A histidine, the second of an adjacent pair, stands out among the loops near the N terminus of the target, a transferase. The binder is a 115-residue nanobody, numbered sequentially along its chain rather than by an antibody convention. Nothing here is measured experimentally; all structures and binding effects are computational predictions.

Target sequence: MDIFIHHTAEISSEAKIGKGTKIWNDTQVREDCVIGKNCIIGKGVYIDKGVKIGDNCKIQNYACIYKGTNIGNGVFVGPHVVFANDKNPRAIKKSGQLKSESDWKIGQTKIKYGAAIGAGSIILPNVIIGKFSMIGAGSIVTKNVKDYATVFGNPAVERVVQKNKAKCRKK

Starting nanobody: EVQLVESGGGLVQAGESLRLSCAASGSSISKYNLGWYRQPPGKQREGVAAIFNNGVISYAESVKGRFAISKANAKNTVYLQMNSLRPEDTAVYYCKVSDFGEKYWGQGTQVTVSS

Computed backbone of the complex, before any changes:
Amino acid sequence: MDIFIHHTAEISSEAKIGKGTKIWNDTQVREDCVIGKNCIIGKGVYIDKGVKIGDNCKIQNYACIYKGTNIGNGVFVGPHVVFANDKNPRAIKKSGQLKSESDWKIGQTKIKYGAAIGAGSIILPNVIIGKFSMIGAGSIVTKNVKDYATVFGNPAVERVVQKNKAKCRKK
Amino acid sequence: EVQLVESGGGLVQAGESLRLSCAASGSSISKYNLGWYRQPPGKQREGVAAIFNNGVISYAESVKGRFAISKANAKNTVYLQMNSLRPEDTAVYYCKVSDFGEKYWGQGTQVTVSS
Repeated sequence: MDIFIHHTAEISSEAKIGKGTKIWNDTQVREDCVIGKNCIIGKGVYIDKGVKIGDNCKIQNYACIYKGTNIGNGVFVGPHVVFANDKNPRAIKKSGQLKSESDWKIGQTKIKYGAAIGAGSIILPNVIIGKFSMIGAGSIVTKNVKDYATVFGNPAVERVVQKNKAKCRKK
Repeated sequence: EVQLVESGGGLVQAGESLRLSCAASGSSISKYNLGWYRQPPGKQREGVAAIFNNGVISYAESVKGRFAISKANAKNTVYLQMNSLRPEDTAVYYCKVSDFGEKYWGQGTQVTVSS
């Protein structure tokens, strides 16, 4: 499968894109990014410098993936999901001058295999999203999510979810 | 800085061909993403074709199979071969050269396709 890149996308010459990946309208991929094989990257997605995305991912429209985020294989990122990378954001130093990269530490966030992140969720810096976990739409994830867990809300907390209501009748 | 000058536009009949050229100066085009855009009368500028730095070529659906984008690095020039032209291809055509943080546009060249 060949790589597809919509002609309106902005792809850095220093980005690496795997075979079979499709990148749609107006998406921006910064320098030193690595995007794996067979991904679908929606329109208007921002992929910040050095971001690594594994194989077989779906990154939906208008997701913002900032530096410090590492996305594993088979991850679903819903539309308008934001991966924040600065826990204490400020535009200026105490001096009043604009902050530079040397003035703050980039948060590290890892999204493990098969995780699914619902539309409009915000992932705070320095979290690990466990494999096959589910982040409900509109959630604010402030701490690690265990493998296979389902979390919802602001702040996102693990909730008891009935996996098969038919089994509730067995006694 | 990159300066871009388009040429090769004009008035043609439907079904004819034109070849647009975009001569770049100031920097080599070899490492940039290259593209053609057009602005039809009374409409917003729309993308037509691109060559990305990794060699991927992409076309708008409306021109696929009729238009071909190419480049000659030795001449620092981007081309758009436009075959089987239609009245709806009438527009000002713009060349674009880009990488992150850098976008350069040409002045545009008029293409008019009559019935």

Each mutant is built on and compared with the template, the best design up to that point. The first template is the starting nanobody, which has no reliably modelled position on the target. All mutations are in the binder.

Relative to the template, F52→E in CDR2 is predicted to bind worse. An aromatic ring gives way to a carboxylate, but neither design docks convincingly, so no contact explains the difference.

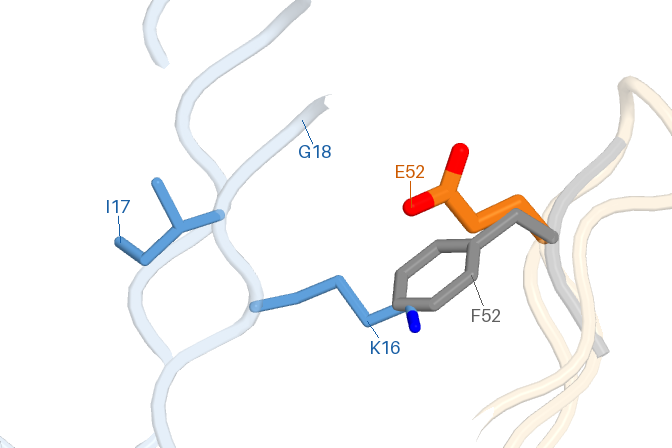
F52→E near target K16, I17 and G18, with the old binder laid onto the new pose, the old side chain gray, the new one orange and target residues blue. These views use one predicted model apiece and draw its polar contacts as dashes; the text counts only contacts that most of the models share.

F52→N is a predicted loss for binding. This replacement is polar but uncharged, and the binding mode is still unresolved.

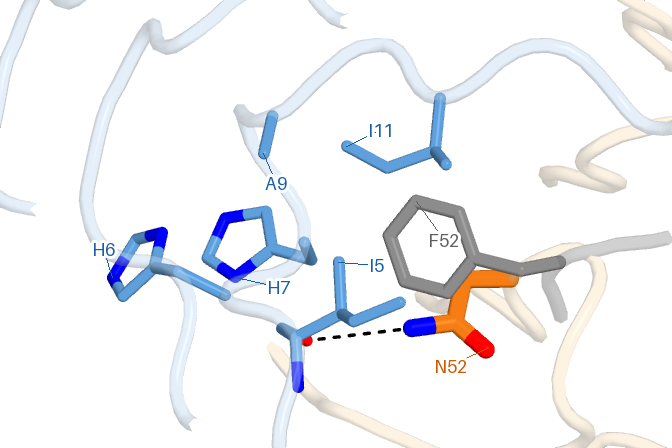
F52→N with target I5, H6, H7, A9 and I11.

Against the template, A50→Q in CDR2 likely loses on predicted binding. A methyl group becomes a long polar side chain, with no trustworthy interface in which to assess it.

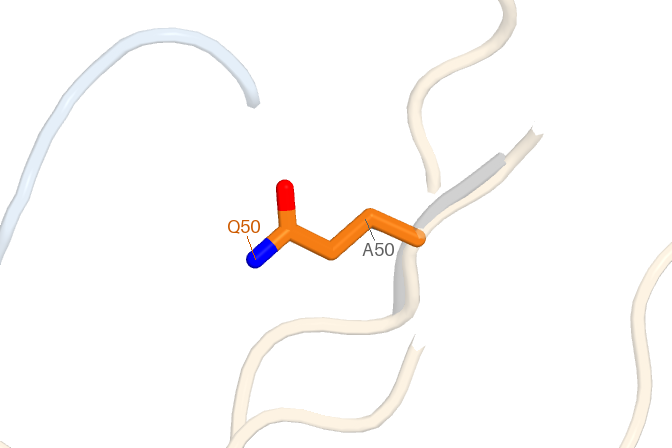
A50→Q, with the old binder laid onto the new pose and no target residue close enough to draw.

With V56→I in CDR2, the template is expected to remain the better binder. The mutation adds just one carbon, and the uncertain docking leaves its effect unexplained.

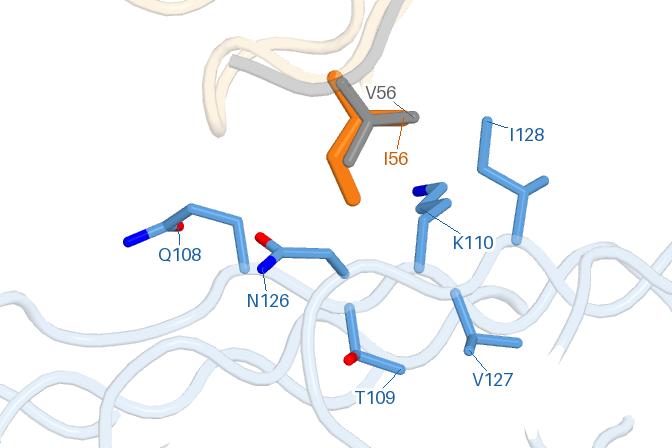
V56→I near target Q108, T109, K110 and N126 to I128, with the old binder laid onto the new pose.

S58→N, also in CDR2, amounts to a downgrade in modelled binding. Neither the hydroxyl nor the larger amide can be assigned a dependable target partner.

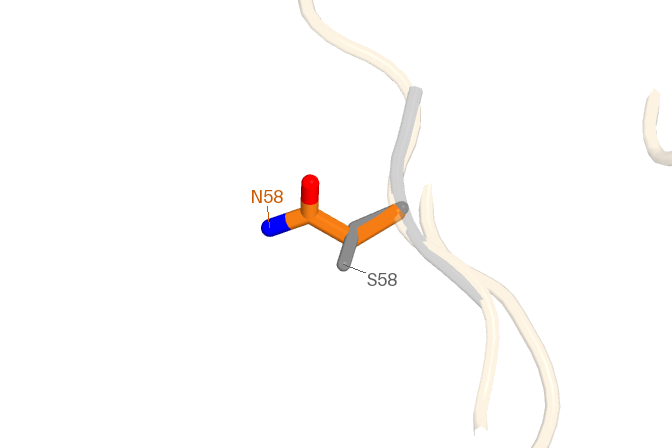
S58→N, with the old binder laid onto the new pose and no target residue within drawing range.

Compared with the template, N33→G in CDR1 is predicted to bind worse. Glycine removes the side chain and frees the backbone, but the nanobody still finds no definite site.

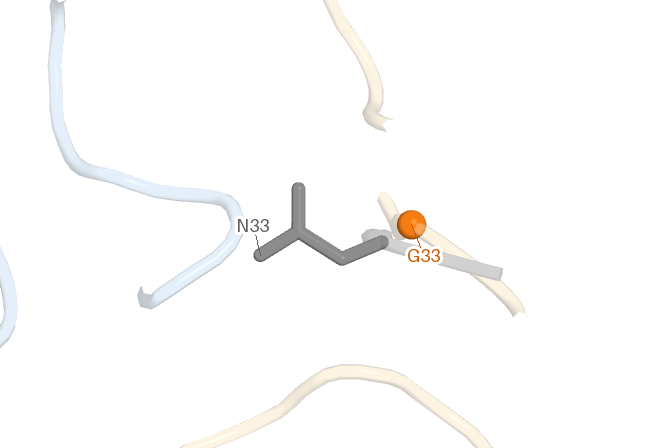
N33→G, with the old binder laid onto the new pose and no target residue near enough to show.

S58→N + Y59→F in CDR2 is a computed loss for binding. Removing the tyrosine hydroxyl does not rescue the asparagine mutant, and the placement stays uncertain. The starting sequence remains the template.

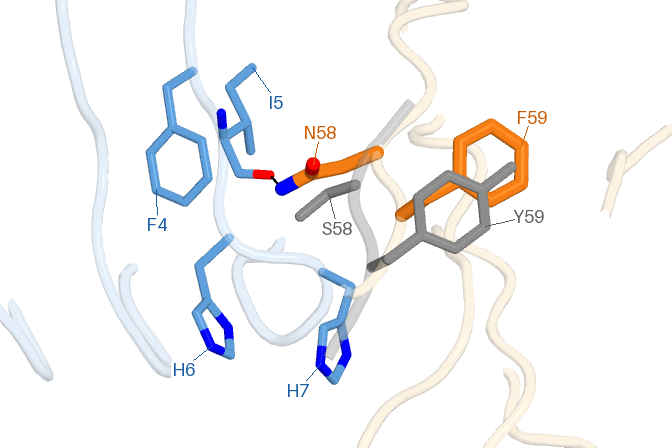
S58→N + Y59→F with target F4, I5, H6 and H7.

Against the template, F100→V in CDR3 wins on predicted binding by a wide margin. The nanobody now adopts a well-defined pose, with V100 resting against target E10, S12 and Q28. A compact, branched side chain plausibly fits among these polar residues where a phenyl ring is too bulky. In this pose, CDR2 lies along the target's N-terminal stretch. V100 is carried forward in the new template.

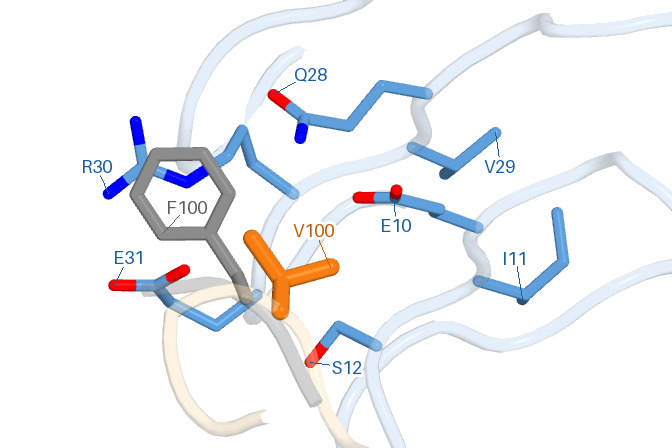
F100→V with target E10, I11, S12 and Q28 to E31.

With G55→D + V56→I in CDR2, the template is expected to remain by far the better binder. G55 has no persistent target contact, whereas V56 makes hydrophobic contact with target I3 and I5. The mutant loses the defined pose. Aspartate may disturb a turn that needs glycine, or isoleucine may crowd its partners, but the two effects cannot be separated.

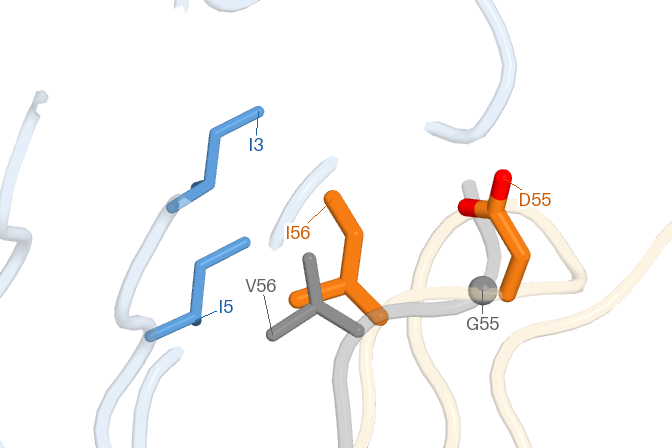
G55→D + V56→I with target I3 and I5.

F52→L amounts to a severe downgrade in modelled binding. In the template, the F52 ring lies against target I5, H6, H7 and I11, while the leucine mutant cannot be placed reliably. Hydrophobicity alone appears insufficient, perhaps because leucine lacks the flat surface that spans these residues.

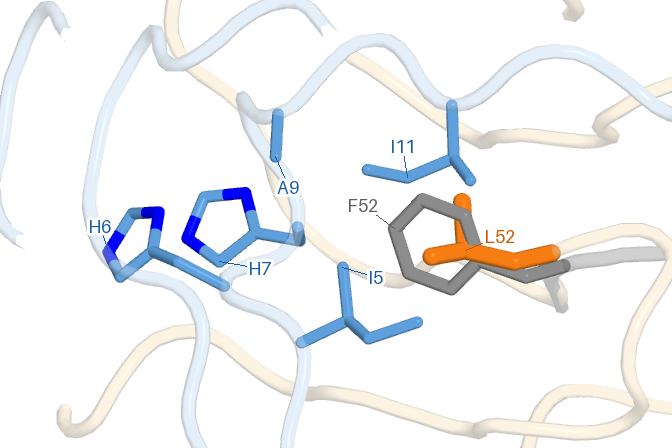
F52→L, laid onto the earlier design's pose, with target I5, H6, H7, A9 and I11.

Relative to the template, F52→W is predicted to bind far worse. Tryptophan keeps an aromatic face, yet the pose is lost along with the phenylalanine. Since smaller, larger and polar replacements all fare worse, the position seems to require the size and shape of a phenyl ring.

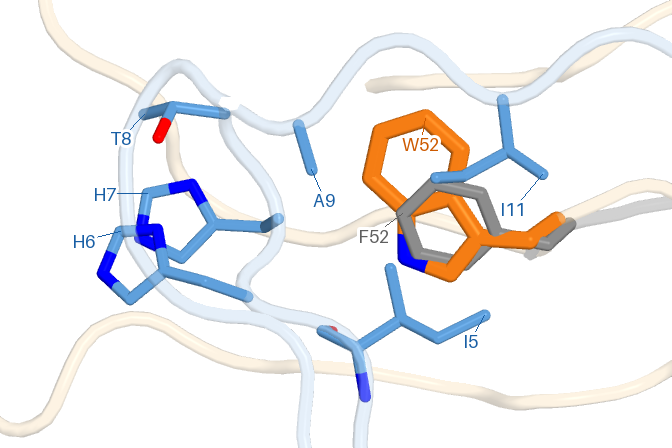
F52→W, laid onto the earlier design's pose, with target I5 to A9 and I11.

A50→Q + N53→L in CDR2 is a large predicted loss for binding. In the template, A50 touches target H7, and N53 sits against target S13 and hydrogen-bonds to its backbone. The mutant has no settled binding mode. Glutamine may be too long for the space beside H7, and the leucine side chain cannot hydrogen-bond, so either could be responsible.

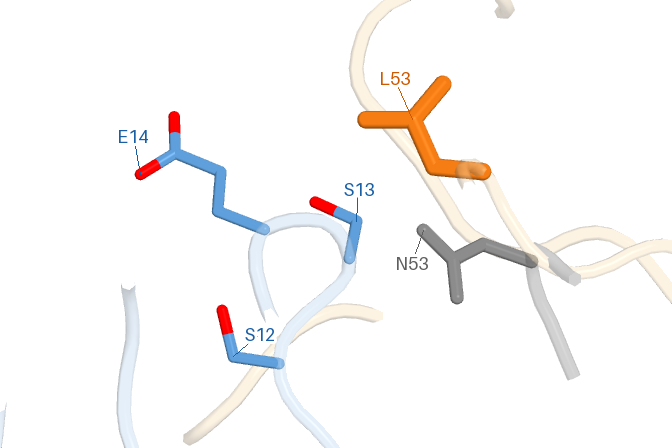
N53→L, one mutation of the pair, with target S12, S13 and E14.

Against the template, K31→W in CDR1 loses heavily on computed binding. K31 only grazes target S13, yet the mutant no longer docks convincingly. So slight a contact does not explain an effect this large.

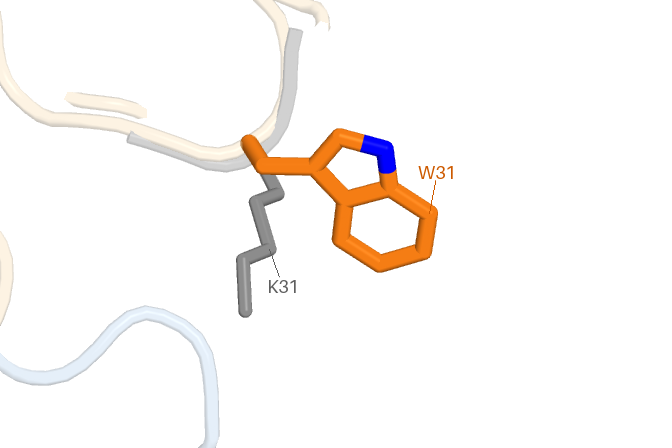
K31→W, with no target residue close enough to draw.

With K103→Y in CDR3, the template is expected to be roughly matched as a binder. The lysine's salt bridge to target E10 gives way to a hydrogen bond and packing between tyrosine and the same glutamate, while binder V100 picks up contact with target I11. These gains may offset the lost charge pair. The template keeps K103.

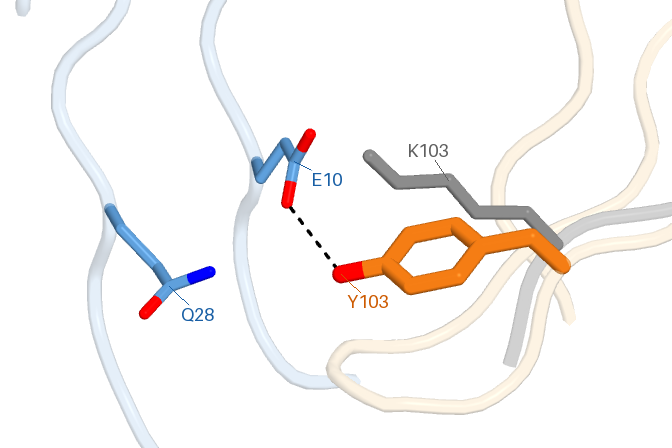
K103→Y with target E10 and Q28.

S58→W amounts to an upgrade in modelled binding. Serine touches target H7 and hydrogen-bonds to the backbone of target I5 and H7. Tryptophan gives up those bonds and lies against target F4 and H7, while binder framework residue Y37 gains packing and a hydrogen bond with H7. Elsewhere, binder A50 loses contact with H7, F52 loses contact with target H6, and N53 loses its bond to the target S13 backbone. The broad indole, which offers an aromatic surface that serine and asparagine lack, apparently outweighs these losses. W58 joins the template.

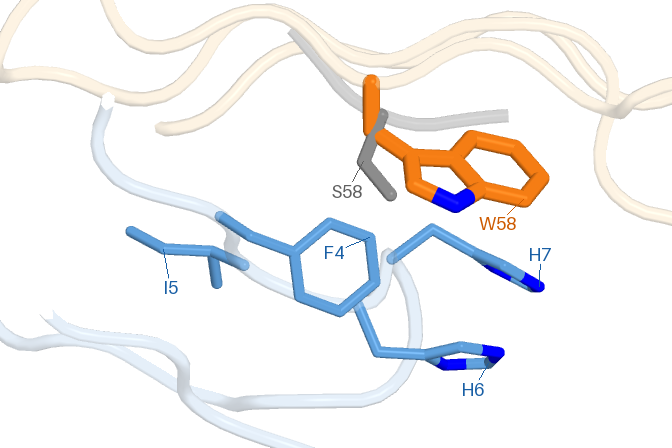
S58→W with target F4, I5, H6 and H7.

Compared with the template, V100→L is predicted to bind far worse. Leucine keeps the contacts with target S12 and Q28 but trades E10 for R30. Binder K103 gains a salt bridge to target E10 in this model, while binder D99 loses its hydrogen bonds to target S13. Together with the result for phenylalanine, this suggests that side chains longer than valine fit poorly here.

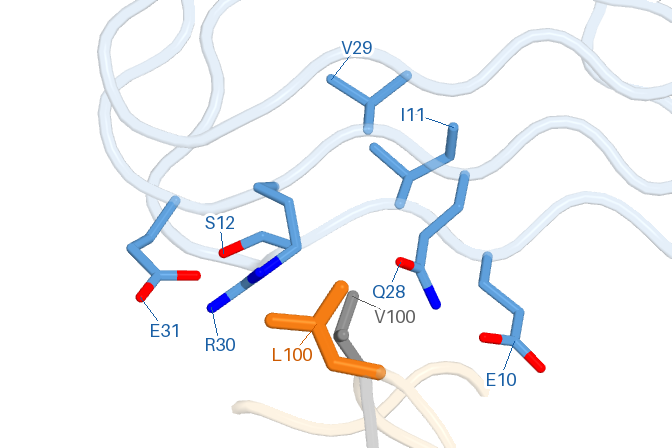
V100→L with target E10, I11, S12 and Q28 to E31.

L34→A + N53→T is a predicted gain for binding. Position 34, in CDR1, makes no lasting target contact with either side chain. In this template N53 hydrogen-bonds to the backbone of target I11; threonine drops that bond but stays against target S13. Binder A50 regains contact with target H7, and D99 again loses its bonds to S13, which suggests that this loss alone does not account for the V100→L result. The contacts do not clearly explain the gain, and neither mutation can be credited separately. Both are retained.

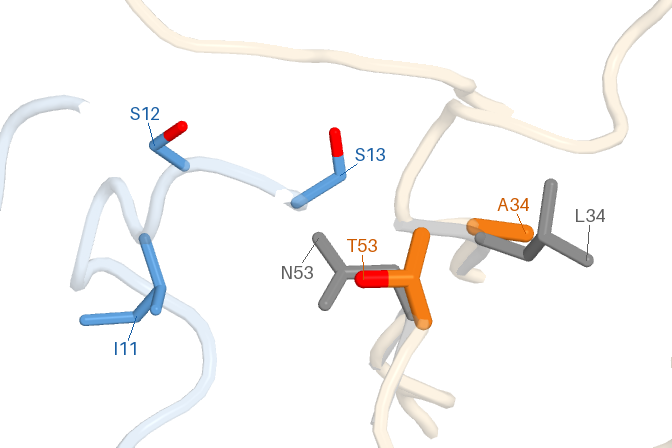
L34→A + N53→T with target I11, S12 and S13.

The best design overall is therefore L34→A + N53→T + S58→W + F100→V. Its interface is confidently modelled, and it is predicted to bind far better than the starting nanobody.

Final nanobody: EVQLVESGGGLVQAGESLRLSCAASGSSISKYNAGWYRQPPGKQREGVAAIFTNGVIWYAESVKGRFAISKANAKNTVYLQMNSLRPEDTAVYYCKVSDVGEKYWGQGTQVTVSS

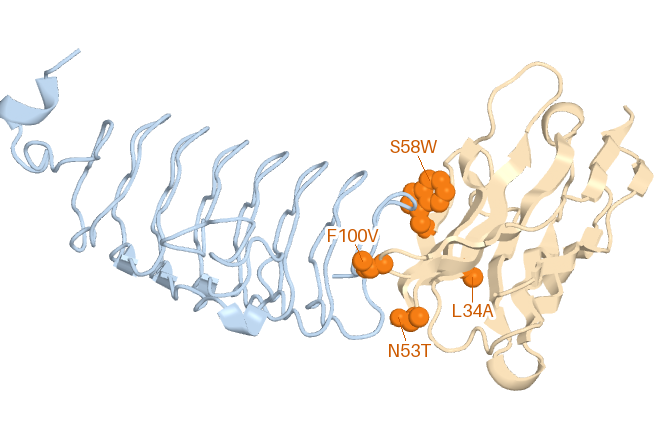
The final complex, with the target pale blue, the binder pale orange and the side chains that differ from the start as orange spheres.

On this target, the predictions favor a binder that covers the loops from I3 to S13 and reaches Q28. Target H7 is surrounded by a hydrogen-bonding tyrosine at binder position 37, a small alanine at 50 and a tryptophan at 58, which also covers target F4. The target's isoleucines take hydrophobic partners, with binder F52 on I5 and I11 and V56 on I3 and I5. A short, branched valine at position 100 suits the space among target E10, S12 and Q28.

Polar contacts complete the modelled interface. Binder N33 hydrogen-bonds to the target I11 backbone, T53 rests on target S13, and K103 pairs with target E10, although tyrosine is predicted to serve about equally there.

The predictions disfavor leucine or phenylalanine at 100, every tested replacement of F52, tryptophan at 31 and the combinations G55→D + V56→I and A50→Q + N53→L. On weaker evidence, from designs without a defined pose, they also disfavor glycine at 33 and asparagine at 58. Added bulk is favored at position 58, while 52 and 100 appear to need a close match in size and shape.